# Mutating a minibinder against a DUF2846 protein

The surface our binder covered was an exposed β-strand edge, together with a neighbouring strand and loop, on a DUF2846 domain-containing protein from Pelomonas saccharophila. Every structure and binding effect described here came from prediction, and none from measurement.

The target sequence: MESEAKQFVARPDVLTLYIVRSRWRDLVYRVAVSIDDGQPIQTVPNSFVRIRLSPGEHQVVLQWKDVRQVIIVRGATGSIAFLELAGSTGLFHTEYGWANVSDVDAKRKITAAHLIADLDSPT

The starting binder, 65 residues long: DLAALADAAARAAEDLPEGGRFRFRHEGEPVDGRVLQRDRPGSVRLRVVYKKDNRRKRQLFVIVQ

Predicted structure:
């Protein structure tokens, strides 16, 4: 499952979404991610998730404490979208947000990480 | 409705190259945006800045594949 997921093979009937956490400073924090108001996935450091979604538009929400950050992902069948959830540590706070990542960099980060969820959306 | 805003932003950015900027009105409010990345003509990453309820500006990321 993990090694096959790292081949980044598109599936012709779905949009495939990868979400990666490749680096952060606090290894213990879980950050919740949900798609289309679905059940949250608790993400951990150095991990990735693969989610197969119906083609079209999806709302991907990061929840960290009382902060909610939204990214809208839209894709056709057979496409792959990559998101990076990145942390930063300030003097008094750890913050999380969506990072801008190229497909090449996302694949590299995912290859170095561990698969923690591999989900098919209901049709 | 963020889905409608994302839709409008994708249309506004349709012909813009990476780094391109755009502005439009959504529900009577100005929206500013920028193309962060364009891997190919139909594939784009956008950031938009908008107001909700005539209050602080907020941002929304939009990915189209």
């Amino acid at each position: 499952m993990e090694s096959e997921a790292k081949q980044f093979v598109a599936r012709p009937d779905v949009l495939t979404l990868y979400i990666v956490r490749s680096r952060w400073r606090d290894l213990v924090y879980r950050v919740a991610v949900s798609i289309d108001d679905g059940q949250p996935i608790q993400t951990v450091p150095n991990s990735f998730v693969r989610i197969r979604l119906s083609p079209g538009e999806h709302q991907v929400v990061l929840q960290w404490k009382d902060v909610r950050q939204v990214i809208i992902v839209r894709g056709a069948t057979g496409s792959i979208a990559f998101l990076e959830l990145a942390g930063s540590t300030g003097l008094f706070h750890t913050e999380y947000g969506w990072a801008n990542v190229s497909d090449v960099d996302a694949k590299r980060k995912i290859t170095a990480a561990h698969l923690i969820a591999d989900l098919d959306s209901p049709t | 409705d963020l889905a409608a805003l994302a839709d409008a932003a994708a249309r506004a950015a349709e012909d813009l190259p990476e780094g391109g900027r755009f502005r439009f009105r959504h529900e009577g409010e100005p929206v500013d945006g920028r193309v962060l990345q364009r891997d190919r003509p139909g594939s784009v990453r956008l950031r938009v800045v908008y107001k909700k309820d005539n209050r602080r500006k907020r941002q929304l990321f939009v990915i189209v594949q």

In the starting model, the binder's fourth strand paired with the target's Ile72 and Arg74, and its first helix lay over the same stretch. Its second and third strands reached the target's Asn100 to Asp103. A script chose the mutations, all on the binder, and each candidate was compared with the incumbent, the best design up to that point.

## Ile63→Pro

Ile63 nestled against the target's Ile71, Val73 and Leu83, and exchanged backbone hydrogen bonds with its Ile72 and Arg74. With proline there, the predicted association deteriorated sharply. No reliable bound arrangement emerged. Proline lacks an amide hydrogen and fits poorly within a strand, so it probably broke the pairing.

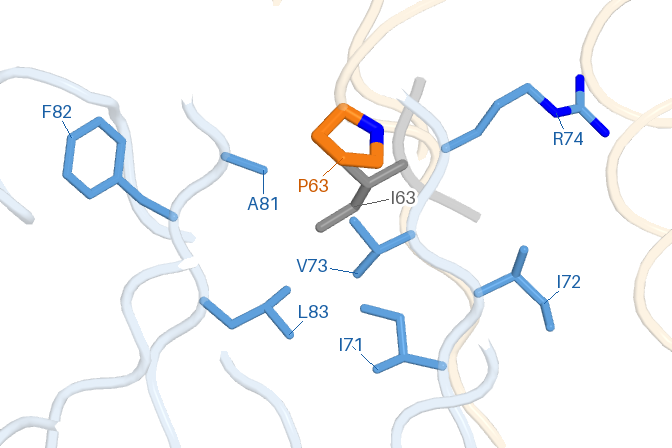
Ile63→Pro near the target's Ile71, Val73 and Leu83, with the old side chain gray, the new one orange and target residues blue. Throughout, dashed lines are the polar contacts of just the one model drawn; some don't hold up in repeat predictions, and the text doesn't count them.

## Leu36→Gln

Leu36, in the second strand, rested on the target's Asn100. The glutamine candidate was a weaker predicted hit than the incumbent. Its placement was uncertain, but an amide may have been a poor substitute for leucine's nonpolar surface, even opposite a polar partner.

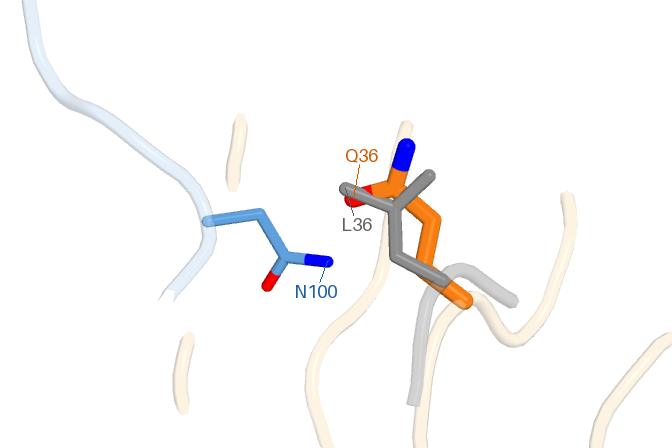
Leu36→Gln beside the target's Asn100.

## Ile63→Trp

Back at Ile63, the side chain facing the target's Ile71, Val73 and Leu83 became tryptophan. In our computational screen, this was predicted to weaken binding. The complex could not be modelled with confidence. Hydrophobicity alone was apparently not enough, and the indole was probably too bulky.

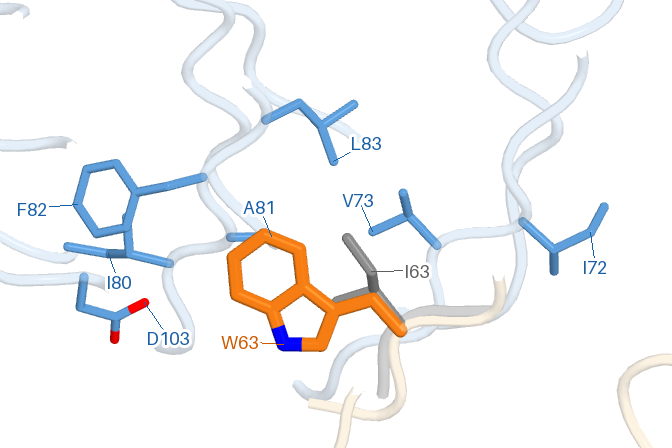
Ile63→Trp laid onto the earlier pose, near the target's Val73, Phe82 and Leu83.

## Gln65→Ser

The terminal Gln65 paired with the backbone of the target's Arg74 and Ala76, hydrogen-bonded to that of Ile80, and leaned on Ala81. When introduced here, serine impaired predicted binding. No dependable pose resulted, though serine was plausibly too short to reach the target's Ile80 and Ala81.

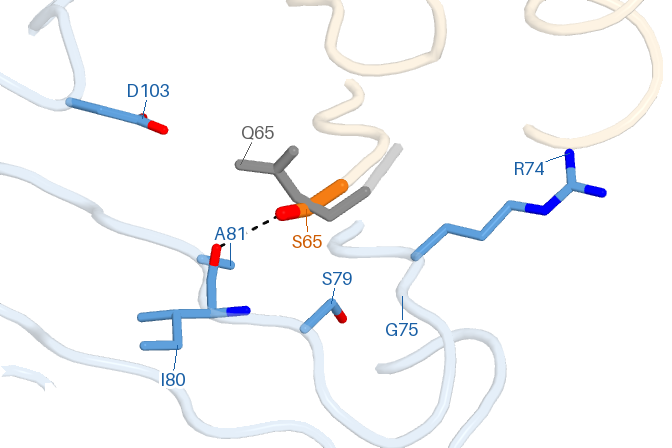
Gln65→Ser near the target's Arg74, Ile80 and Ala81.

## Val64→Asp

Val64 only grazed the target's Arg74. When we examined modelled binding for the aspartate candidate, the result was a large loss. The binder found no convincing position, despite the opposite charge nearby. Aspartate favors strands much less than valine does, and may have destabilized the pairing segment.

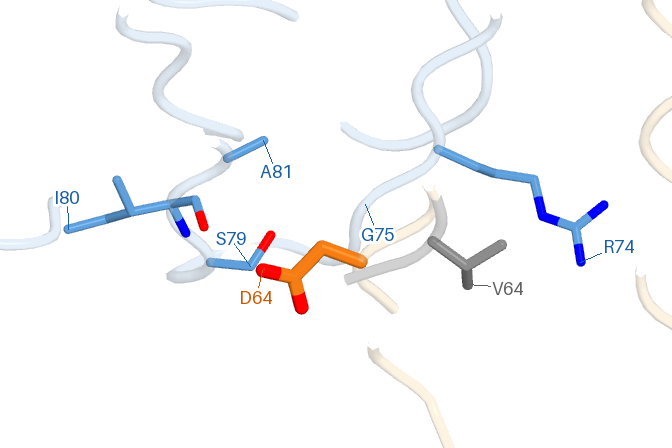
Val64→Asp laid onto the earlier pose, near the target's Arg74, Gly75 and Ser79.

## Leu36→Ile + Ile63→Arg

Leu36 touched the target's Asn100, while Ile63 filled its hydrophobic patch. Relative to the incumbent, this pair made the predicted interaction far weaker. There was no trustworthy pose to inspect. A charge pushed into that patch was the natural suspect, although neither mutation was tried alone.

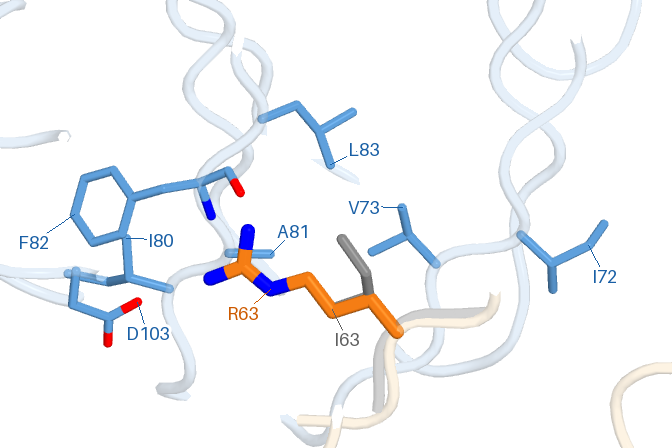
Ile63→Arg laid onto the earlier pose, near the target's Val73, Leu83 and Asp103.

## Leu36→Phe + Asp39→Ile

Alongside Leu36, which lay on the target's Asn100, this candidate changed Asp39, which sat near the like charge of the target's Asp103. With both mutations, the modelled association deteriorated. The pose was unresolved. Any relief of repulsion may have been outweighed by the bulky ring or by the isoleucine itself.

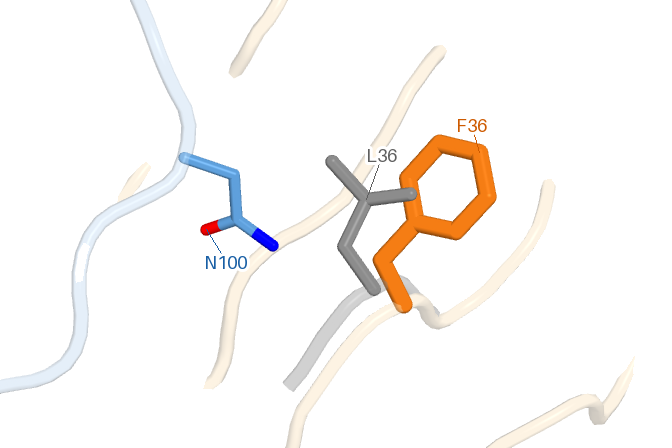
Leu36→Phe beside the target's Asn100.

## Phe61→Val

Phe61 lay against the target's Ile71 and paired with the backbone of its Ile72. The valine candidate was a comparable predicted hit, and the incumbent stayed. Valine kept both interactions, although the binder's Leu36 left the target's Asn100 and its Arg45 lost a salt bridge to the target's Asp103. The ring appeared dispensable.

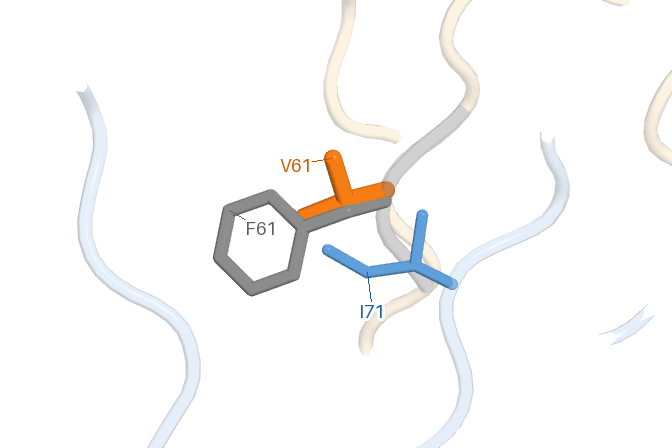
Phe61→Val beside the target's Ile71.

## Asp39→Arg + Val64→Asp

Asp39 faced the target's acidic Asp103, and Val64 brushed its Arg74. Together, these mutations were predicted to weaken binding. The model gave no secure placement, although both new charges complemented their neighbours on paper. Val64→Asp had already fared badly alone, so it probably masked whatever the arginine offered.

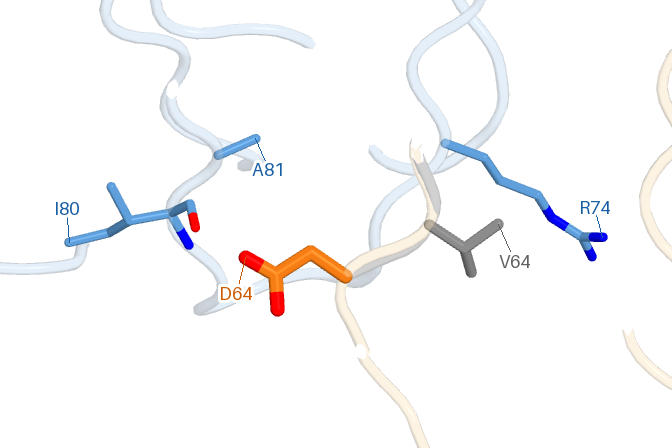
Val64→Asp near the target's Arg74, Ile80 and Ala81.

## Phe61→Thr

We returned to Phe61, which contacted the target's Ile71 and the backbone of its Ile72. Introducing threonine had essentially no effect on predicted binding, and it was not kept. It preserved those contacts, with the same losses elsewhere as valine. A small, strand-friendly residue seemed sufficient here, even with a hydroxyl.

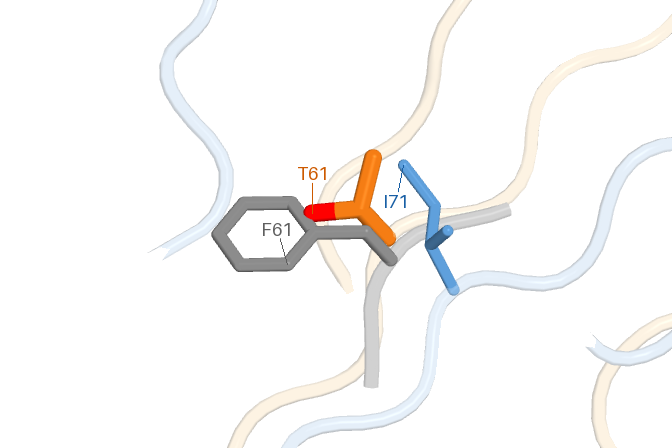
Phe61→Thr beside the target's Ile71.

## Gln65→Asn

Gln65 reached the target's Ala81 and the backbone of its Ile80, besides pairing with its Arg74 and Ala76. For the asparagine candidate, computed binding showed a loss against the incumbent. Its pose remained doubtful. Asparagine keeps the amide but is a methylene shorter, suggesting, as serine had, that reach mattered.

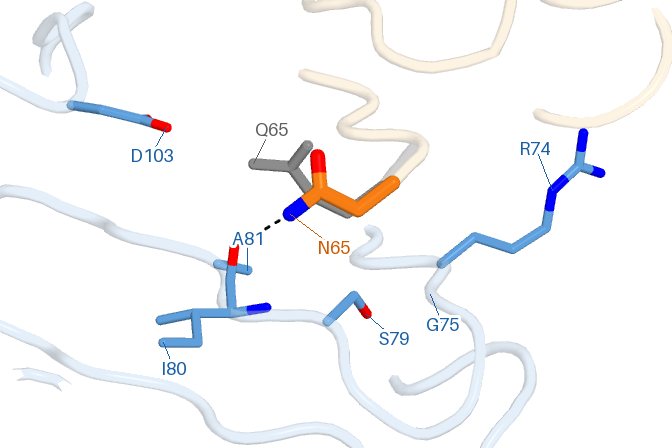
Gln65→Asn near the target's Arg74, Ile80 and Ala81.

## Asp7→Ala + Gln37→His

Asp7, on the first helix, formed a salt bridge with the target's Arg74, and Gln37 rested against its Ser102. Relative to the incumbent, the pair made the predicted interaction neither stronger nor weaker, and was dropped. Ala7 just skimmed the target's Glu57 and Arg74, and His37 hardly met its Ser102. Neither original contact looked essential, unless the two mutations offset each other.

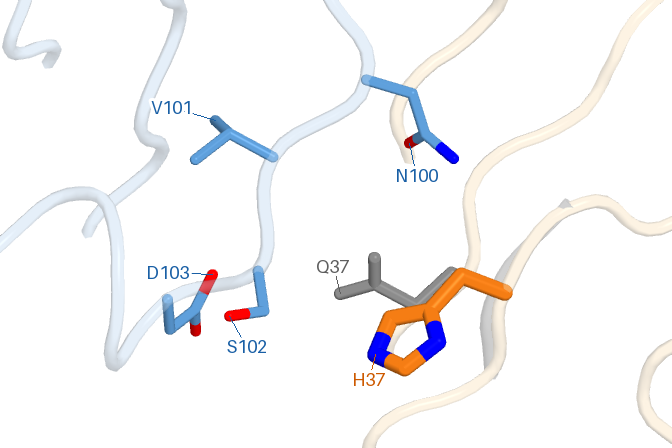
Gln37→His near the target's Asn100, Val101, Ser102 and Asp103.

## Asp7→Trp + Arg45→Tyr

Asp7 paired with the charge of the target's Arg74. Arg45, in the third strand, hydrogen-bonded to the backbone of the target's Phe82 and Val101 and formed a salt bridge with its Asp103. With both replaced, the predicted association seemed to hold, and the incumbent remained.

Trp7 lay on the target's Arg74, while Tyr45 kept the backbone bonds and touched its Asn100. The pose shifted: the binder's Leu2, Gln37 and Gln59 gained contacts, while Leu36 and Phe61 lost theirs. The gains and losses may simply have cancelled.

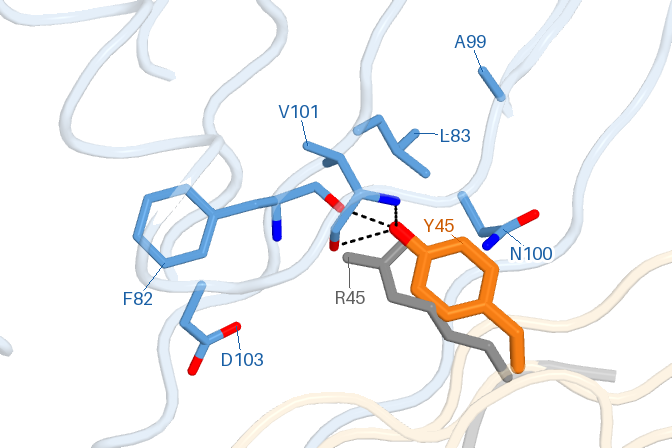
Arg45→Tyr near the target's Phe82, Asn100, Val101 and Asp103.

## Gln37→Arg

Gln37 sat against Ser102 in the target's loop. The arginine candidate was a stronger predicted hit, and it became the incumbent. Arg37 still touched the target's Ser102, and the binder's Phe61 gained backbone pairing with the target's Val70. The binder's Arg45, meanwhile, let go of the target's Val101 and Asp103. The extended pairing may have helped, as may a long, positive side chain near the target's acidic Asp103, although no new salt bridge appeared.

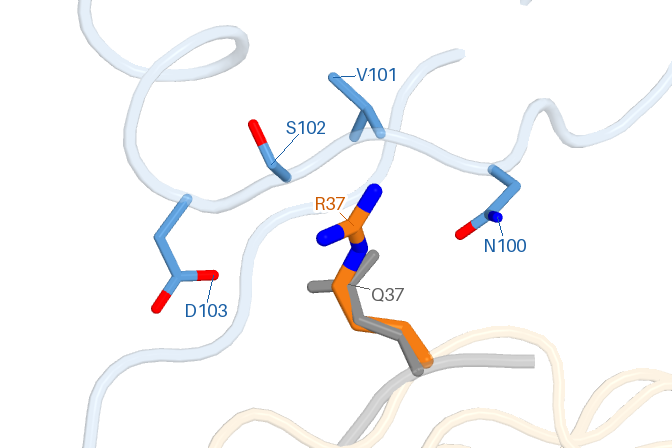
Gln37→Arg near the target's Asn100, Val101, Ser102 and Asp103.

## Gly20→Ala + Arg45→Met

Gly20, in the first strand, had no lasting contact with the target, and Arg45 now held only the backbone of the target's Phe82. In our screen, the pair was predicted to strengthen binding, and both mutations joined Arg37 in the incumbent.

Met45 settled against the target's Asn100, and Ala20 stayed clear of the interface. The binder's Ile63 lost the target's Val73, and its Gln65 lost the bond to the target's Ile80. Methionine may have suited a site where the salt bridge was already gone, or alanine may have steadied the fold. This candidate could not separate the two.

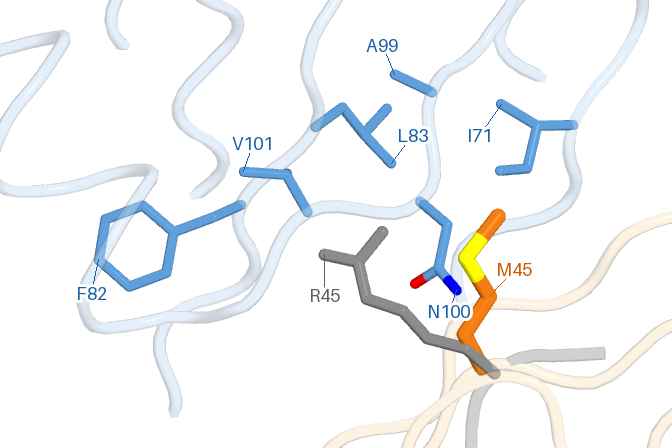
Arg45→Met near the target's Phe82, Leu83 and Asn100.

## Leu36→Gln in the new incumbent

Leu36 now hydrogen-bonded through its backbone to the target's Asn100. When introduced into this binder, glutamine severely impaired predicted binding. Gln36 made only glancing contact with that asparagine, and the binder's Asp7 came near the like charge of the target's Glu57. New contacts from the binder's Val62 and Gln65 evidently did not compensate. Leucine probably helped seat this strand against the loop.

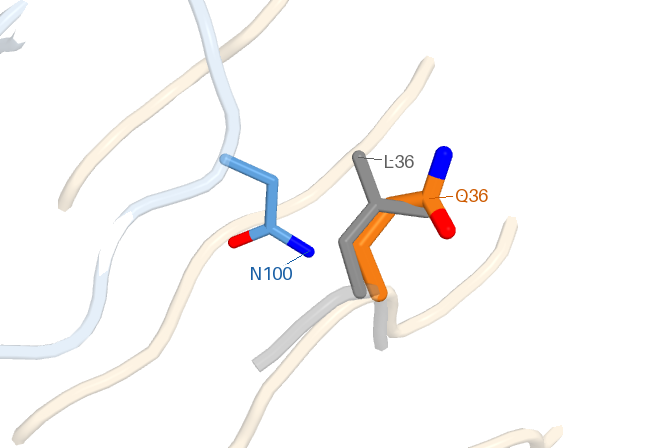
Leu36→Gln beside the target's Asn100.

## Leu60→Arg

In the incumbent's model, Leu60 touched the target's Ile71 and paired with the backbone of its Ile72. Examining the arginine candidate, we found a loss in predicted binding. Yet Arg60 kept those interactions, lay along the target's Trp98 and hydrogen-bonded to its backbone, while the binder's Ser43 gained a bond to the target's Asp103. These contacts did not explain the result, though moving a charge out of water onto a nonpolar surface can be costly.

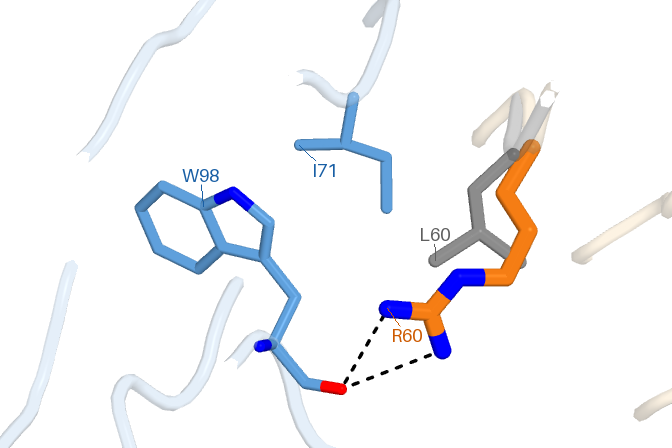
Leu60→Arg beside the target's Ile71 and Trp98.

## Val64→Ile

Val64 now paired with the backbone of the target's Arg74 and Ala76 and touched its Ser79 and Ala81, much as the binder's Gln65 originally had. Relative to the incumbent, isoleucine made the predicted interaction stronger, and it was kept.

Ile64 lay against the target's Arg74, and the binder's Ile63 regained the target's Val73. The strand seemed to have slipped by a residue in the incumbent's model and now returned to its starting alignment. Unlike aspartate, isoleucine favors strands, and its extra carbon could cover more of the arginine's aliphatic stem.

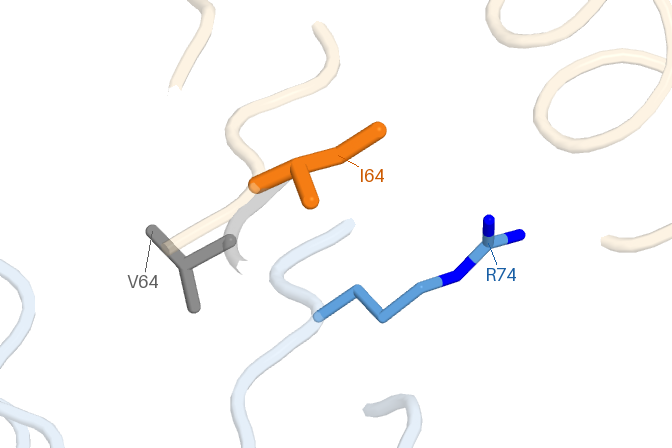
Val64→Ile beside the target's Arg74, with the old binder laid onto the new pose.

## What this target wanted from a binder

The best design carried Gly20→Ala + Gln37→Arg + Arg45→Met + Val64→Ile. It was predicted to bind far better than the starting binder, with a confidently modelled interface.

Its sequence: DLAALADAAARAAEDLPEGARFRFRHEGEPVDGRVLRRDRPGSVMLRVVYKKDNRRKRQLFVIIQ

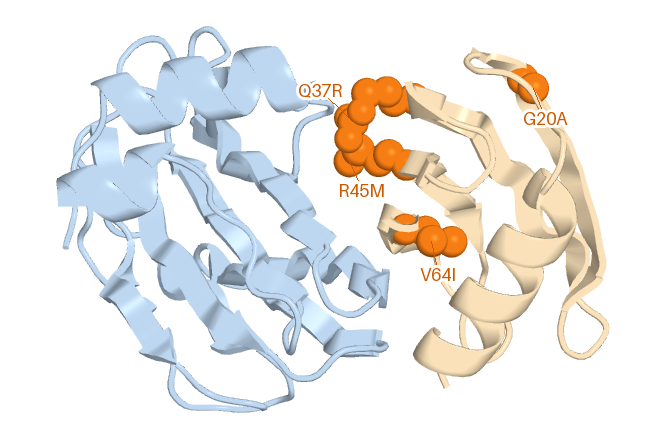
The whole final complex, with the target pale blue, the binder pale orange and side chains that differ from the start as orange spheres.

Above all, the predictions favored an intact edge strand, with the binder's positions 61, 63 and 65 pairing with the target's Val70, Ile72 and Arg74. They favored isoleucine at 63 for the patch formed by the target's Ile71, Val73 and Leu83, a branched hydrophobic residue at 64, leucine over arginine at 60, and glutamine's length at 65. Position 61 tolerated valine or threonine. The binder's Leu2 and Ala6, never varied, covered the target's Val70 and Ile72.

At the target's loop, the predictions favored leucine at binder position 36 and arginine at 37, which in the final model hydrogen-bonded to the target's Asn100 and the backbone of its Val101. Methionine at 45 also lay on that asparagine, though it was favored only in company with Ala20.

They argued against proline or tryptophan at 63, and probably arginine too, as well as aspartate at 64, shorter polar residues at 65 and glutamine at 36. The starting salt bridges looked replaceable, and no candidate designed with an opposite charge at 39 or 64 came out ahead. What the predictions favored most consistently was backbone pairing supported by well-fitted nonpolar side chains.